User: Which surface of the target does this nanobody cover? The target is a bacterial DUF5655 domain-containing protein.

Target sequence: MSGNGGATAEIESFIAEWAGDTEPMRQWFERFYLQLKELADVELQFAARPGVSYSMRPKHARQKDRDLFAIVDVIDDDPAARWLSVCFYEDMITDPDERGELIPGGLAGSDGYCFDMFEDDEKLAHYLMARIAEAAVSASR

Starting nanobody: QLQLVESGGGLVQAGGSMRLSCAASRNIANFVLGWHRQAPGKQRELVAKIRGGGTYYADSVKGRFTISRDNTKNTVYLQMNSLKVEDTAVYYCAALDLGEDELYWGQGTQVTVSS

A model of the two together, with the target as the first chain:
Amino acid sequence: MSGNGGATAEIESFIAEWAGDTEPMRQWFERFYLQLKELADVELQFAARPGVSYSMRPKHARQKDRDLFAIVDVIDDDPAARWLSVCFYEDMITDPDERGELIPGGLAGSDGYCFDMFEDDEKLAHYLMARIAEAAVSASR
Amino acid sequence: QLQLVESGGGLVQAGGSMRLSCAASRNIANFVLGWHRQAPGKQRELVAKIRGGGTYYADSVKGRFTISRDNTKNTVYLQMNSLKVEDTAVYYCAALDLGEDELYWGQGTQVTVSS
Repeated sequence: MSGNGGATAEIESFIAEWAGDTEPMRQWFERFYLQLKELADVELQFAARPGVSYSMRPKHARQKDRDLFAIVDVIDDDPAARWLSVCFYEDMITDPDERGELIPGGLAGSDGYCFDMFEDDEKLAHYLMARIAEAAVSASR
Repeated sequence: QLQLVESGGGLVQAGGSMRLSCAASRNIANFVLGWHRQAPGKQRELVAKIRGGGTYYADSVKGRFTISRDNTKNTVYLQMNSLKVEDTAVYYCAALDLGEDELYWGQGTQVTVSS
């Protein structure tokens, strides 16, 4: 068993210790975290790579062949200008506003359908919360 | 490993234009690519990023600089127009592979804008 209970503590510690002047990105990352934390039968993993990325990876208990249904990355190549990348399997979501793009390898080595939040964008953030919910439903089937 | 080599820097008069190139040693189609700069005595700062069709620009360069890429040549470009003395810096190419969590930097190219 992976450190599921430990992953929530690690994610919360990371949010609390968030460095740099990137407050809107911290707030949206926290919103995505809270959304995922409240989902039934979802386990979170967290991969911290300072100076590169911090990766939150949800998995639904019913998934058999896939180890996650999304990746929510904090990109840390410039800690003073962190941004968010949220990726999904293309078959788990819809993209009615055509905001995303298929990125080879963008989902932990698999092709990922990815959305980049380079700056504070409330409409995109809420759009992504809907995509996360959609992916979680897909993963539960 | 990925190697990044910047070129195209040099001396230019204020109001002029310059194009930087960054050649990658292998395919970069799936990377987040960017240009950063560091002026003397200052911290490195992001200038522009590109991933797929999406671009981002720092406020200080928006409307003057354009990032682009040519995946067939494994090259990313920075077109710099209406250059100002404050654009003087060493410009670094960066490539981020989110799939492998690897960030690569070039050695930098000097851009000097004279009045």

Expert: It covers several strands and their adjoining loops. There the target mixes hydrophobic side chains (V52, I75, W83, I103, F118) with acidic ones (D77, E101, D116, E119) and the basic R49 and R57. All structures and outcomes here are computed, not measured. Numbering runs sequentially along each chain, without an antibody scheme.

User: If E102P in the binder's CDR3 were the only difference from the start, would binding remain the same?

Expert: No, it is predicted to decrease. Binder E102 has no steady contact with the target, and the variant cannot be placed reliably, so contacts don't explain the loss. Proline may restrict the loop's shape.

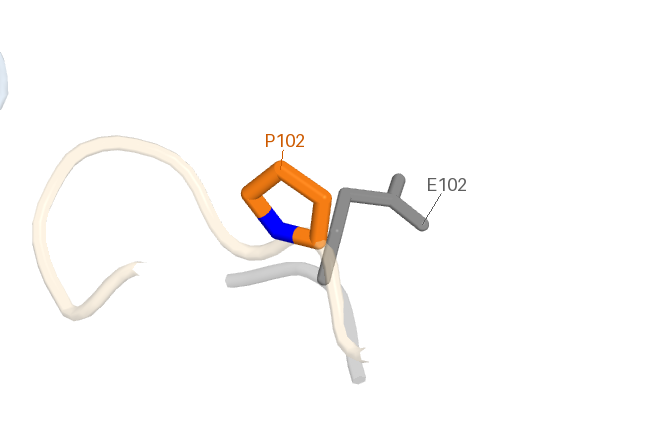
Binder swap E102P, with the old side chain gray and the new one orange; target residues, blue in other close-ups, are too distant to appear. The close-ups each come from a single predicted structure, whose polar contacts are dashed; the text counts only contacts that most of the models share.

User: How do R51N and G52S in CDR2, with G99Y in CDR3, alter recognition of the target?

Expert: Predicted recognition worsens greatly. Binder R51 originally forms a salt bridge with target D116, hydrogen-bonds to S85 and lies against I103 and C114, while both glycines only graze the target. Losing the arginine may matter, but the variant's placement is uncertain and the three swaps can't be separated.

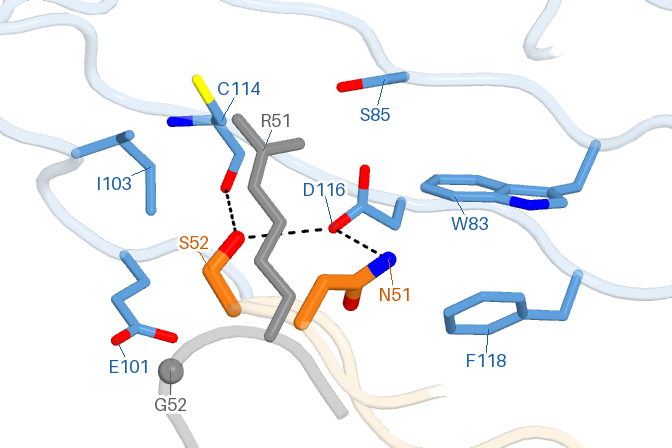
Binder swaps R51N and G52S, with target S85, E101, I103 and D116.

User: Assuming the CDR2 variant K49R were built, would it beat the starting design?

Expert: Most likely, by the predictions, and it becomes the current lead. Binder residue 49 keeps its salt bridge to target D77 and its contact with W83, and adds a hydrogen bond to the A81 backbone and contact with F118. Arginine's longer reach and extra hydrogen-bond donors probably suit this spot. Meanwhile, binder R51 loses contact with target C114.

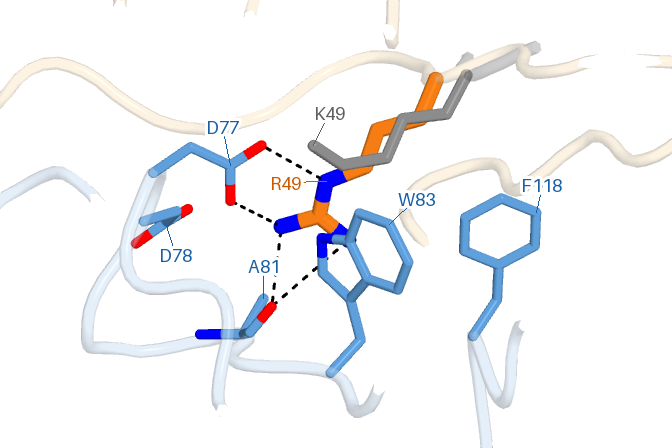
Binder swap K49R, with target D77, A81, W83 and F118.

User: Does the G52D variant bind more tightly than the current lead?

Expert: No, modelled binding is weaker. The binder's glycine only brushes target E101, and aspartate puts a second negative charge beside it. Repulsion plausibly outweighs a new hydrogen bond from the backbone of binder E100 to target R49.

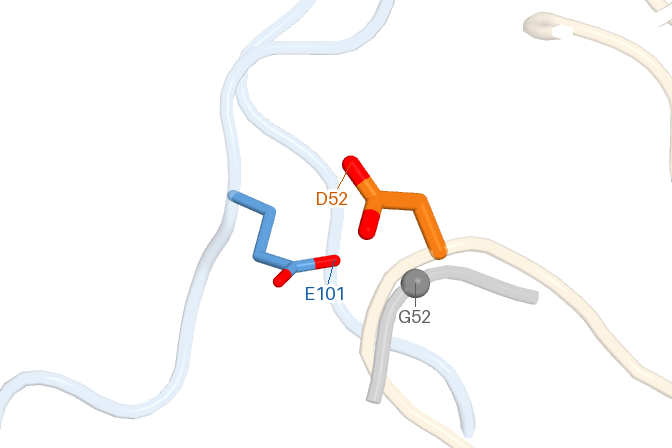
Binder swap G52D, with target E101.

User: With D101Y in CDR3, is binding tightened or loosened?

Expert: Tightened, according to the prediction, so the swap is kept. Binder D101 forms salt bridges with target R49 and R57, plus a backbone hydrogen bond to the former. Tyrosine gives these up, but still rests against target R49 and hydrogen-bonds to R57. A broad ring may suit these arginines better than a charge that is costly to strip of water.

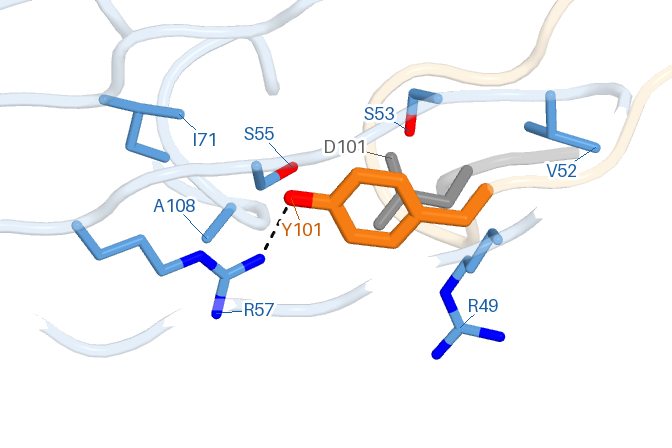
Binder swap D101Y, with target R49, V52 and R57.

User: If R49M, G52Y and L103Y were the only differences from the current lead, would binding stay the same?

Expert: No, it is expected to drop sharply. In the lead, binder R49 and CDR3's L103 both meet target D77, and binder G52 skims target E101. Methionine cannot keep the salt bridge to D77, which may contribute, but no dependable structure emerges and no swap can be singled out.

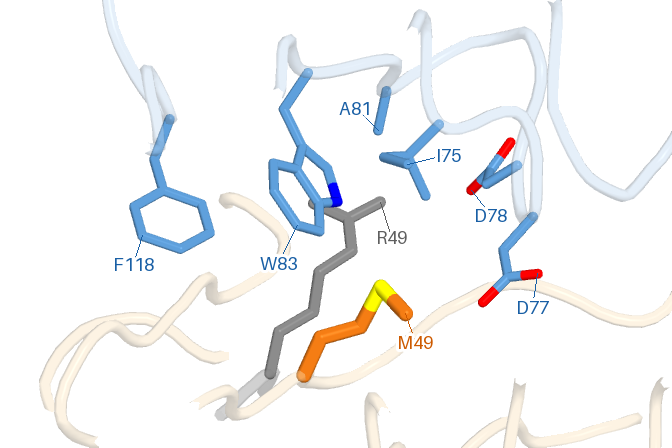
Binder swap R49M, with target D77, A81, W83 and F118.

User: How does G99N alter the way the binder recognises the target?

Expert: Predicted recognition improves, and the swap joins K49R and D101Y in the current lead. Glycine hardly reaches target G105 and G109, whereas asparagine hydrogen-bonds to both backbones and sits against G105. A glycine-rich loop leaves its backbone accessible, which probably suits a small amide.

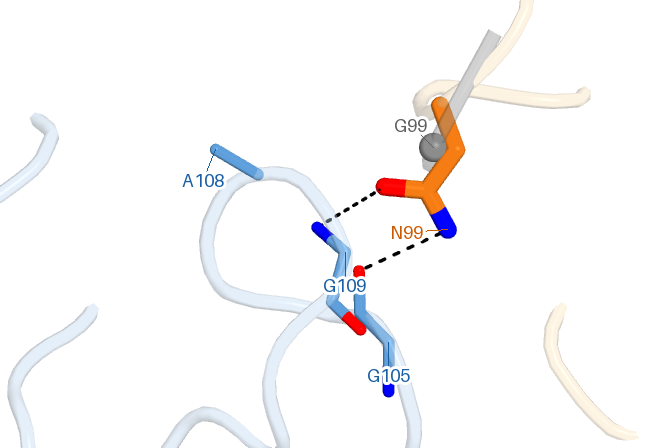
Binder swap G99N, with target G105, A108 and G109.

User: Assuming R51N were built as a single swap, would it beat the current lead?

Expert: Probably not; it is predicted to fall far short. Asparagine still touches target D116 and hydrogen-bonds to it, but the salt bridge and the contacts with target S85 and I103 disappear. Binder N30 also loses its hydrogen bond to the target P104 backbone. A short, neutral side chain seems a poor substitute here.

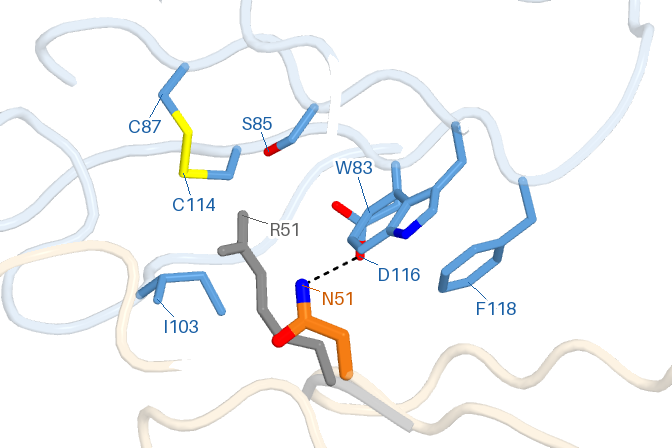
Binder swap R51N, with target S85, I103 and D116.

User: Does R51K bind the target more tightly than the current lead?

Expert: No, computed binding is much weaker. Lysine keeps the interactions with target D116, S85 and I103 and also touches W83, while binder R49 loses contact with target F118. These contacts don't explain so large a drop. Arginine's flat, branched tip may matter beyond its charge.

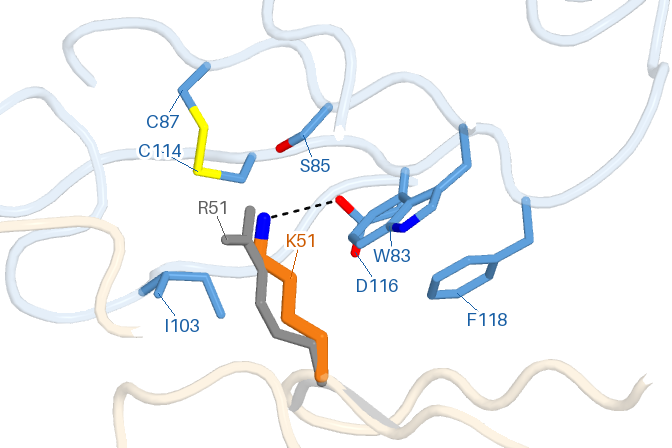
Binder swap R51K, with target W83, S85, I103 and D116.

User: With Y56L in CDR2, plus L96M and Y101F in CDR3, is binding tightened or loosened?

Expert: Greatly loosened, the prediction suggests. Binder residue 56 keeps target F118 but loses E119, and residue 96 extends from target V52 to I75 and D77. Binder F101 touches target A47, R49, S55 and R57, but loses V52 and the hydrogen bond to R57. Contacts also rearrange along the target's glycine-rich loop. Either missing tyrosine could matter, but this round isolates neither.

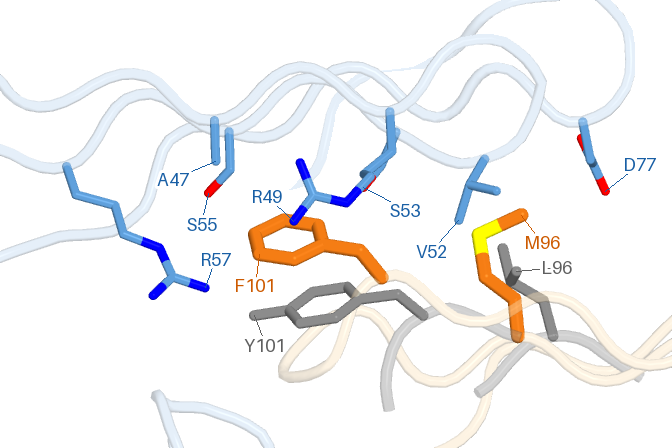
Binder swaps Y101F and L96M, with target R49, V52, R57 and D77.

User: If Y101L were the only change, would binding remain the same?

Expert: No, predicted binding falls steeply. Leucine keeps contact with target R49 and V52 and gains a backbone hydrogen bond to that arginine, but loses the hydrogen bond to target R57. Hydrophobic contact alone apparently cannot replace tyrosine's ring and hydroxyl.

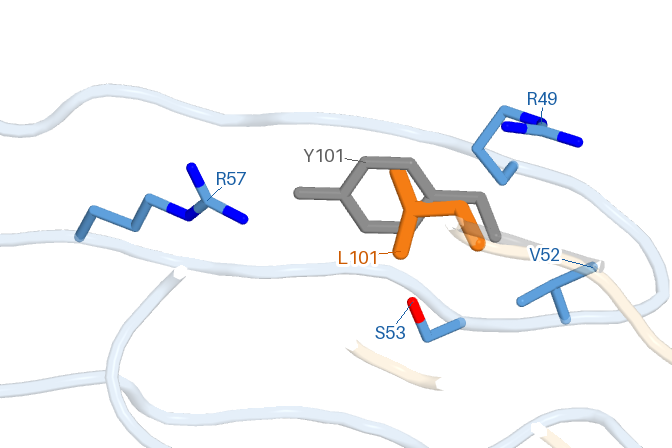
Binder swap Y101L, with target R49, V52 and R57.

User: How does L96Y affect recognition?

Expert: It worsens greatly in the model. Binder L96 touches target V52, and tyrosine adds contact with I75 and a hydrogen bond to S53. Other contacts appear nearby, but binder L98 loses its hold on target I75. The bulkier ring may displace its neighbour, so extra contacts need not mean a better fit.

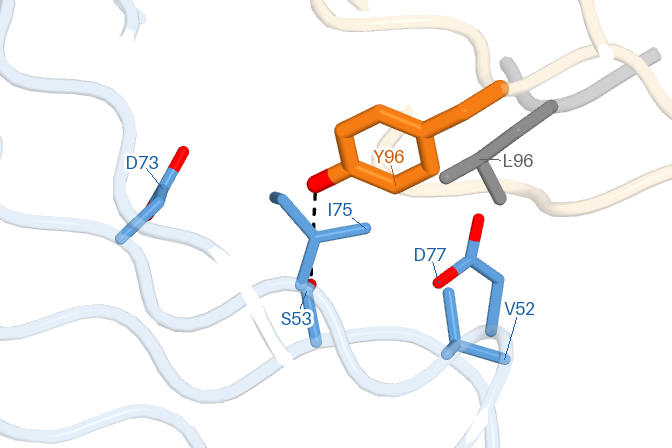
Binder swap L96Y, with target V52, S53 and I75.

User: Would a variant with N30Y in CDR1, G52L and L103R beat the current lead?

Expert: Most likely yes, by the predictions, and all three are carried forward. Binder Y30 trades a hydrogen bond to the target P104 backbone for contact with I103, while still touching P104. Binder L52 lies against target E101 and I103, though neighbouring binder G53 loses its hydrogen bond to E101. Binder R103 keeps leucine's contact with target D77 and adds hydrogen bonds to the G51 and D77 backbones. Covering target I103 and anchoring to backbone could both help, but their shares are unknown.

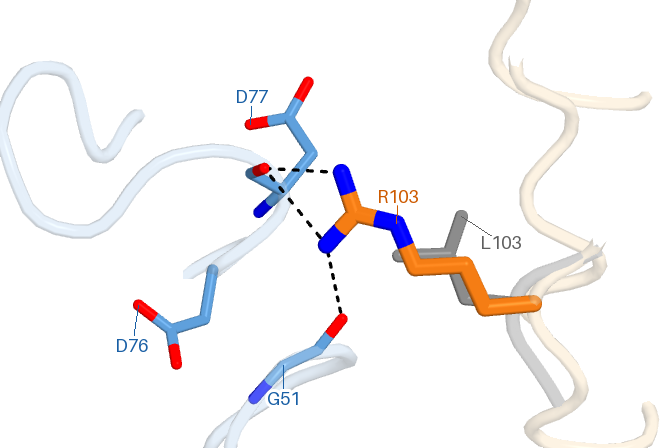
Binder swap L103R, with target G51, D76 and D77.

User: Does a variant with Y30F, R51L and Y101S bind more tightly than this lead?

Expert: No, predicted binding is far weaker. Binder F30 leaves target P104 for G105 and G106. Binder L51 meets target I75 and W83 instead of pairing with D116, and binder S101 hydrogen-bonds to target R49 instead of R57. The whole nanobody shifts, possibly because two polar anchors go at once.

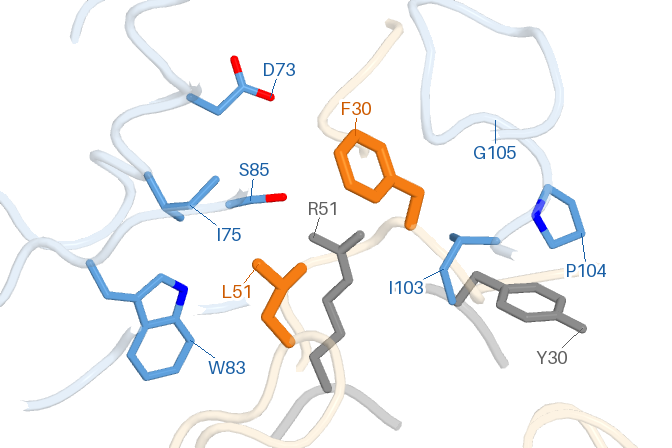
Binder swaps Y30F and R51L, with target I75, W83, I103, P104 and G105.

User: With R51F, is binding tightened or loosened?

Expert: Loosened a great deal, as modelled. Phenylalanine lies against target W83, D116 and F118 but forms no salt bridge, and binder R49, L52 and Y56 lose some contact. Aromatic packing apparently cannot make up for leaving target D116 without its partner.

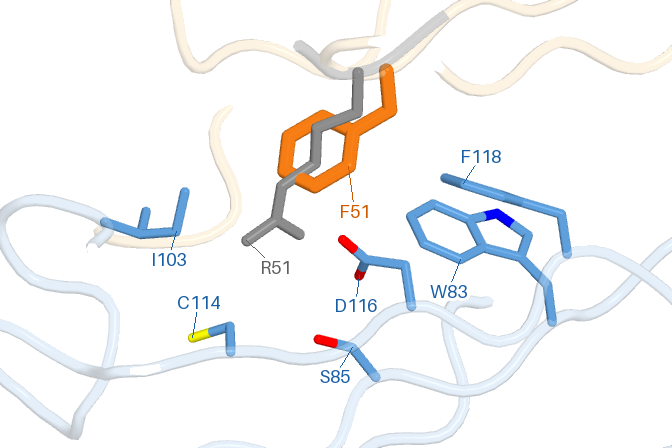
Binder swap R51F, with target W83, D116 and F118.

User: Which design comes out best overall?

Expert: The one carrying N30Y, K49R, G52L, G99N, D101Y and L103R. It is predicted to bind far better than the start, with a confidently modelled interface.

Its sequence: QLQLVESGGGLVQAGGSMRLSCAASRNIAYFVLGWHRQAPGKQRELVARIRLGGTYYADSVKGRFTISRDNTKNTVYLQMNSLKVEDTAVYYCAALDLNEYERYWGQGTQVTVSS

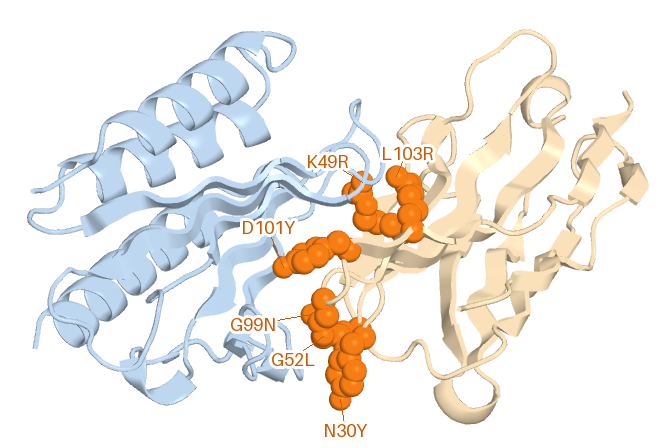
The final complex, with the target pale blue, the binder pale orange and side chains that differ from the start as orange spheres.

User: What does this target want from a binder?

Expert: The predictions favor arginines at binder positions 49 and 51, paired with target D77 and D116 respectively. In CDR3, they favor tyrosine at 101 against target R49, V52 and R57, asparagine at 99 for the glycine-rich loop's backbone, and leucine at 96 against target V52. Binder Y30, L52 and R103 are favored as a group. Binder V32, Y56 and L98 cover target W83, F118 and I75, though none is tested alone.

They argue against replacing binder R51, even with lysine, and against aspartate at 52, tyrosine at 96, leucine at 101 or proline at 102.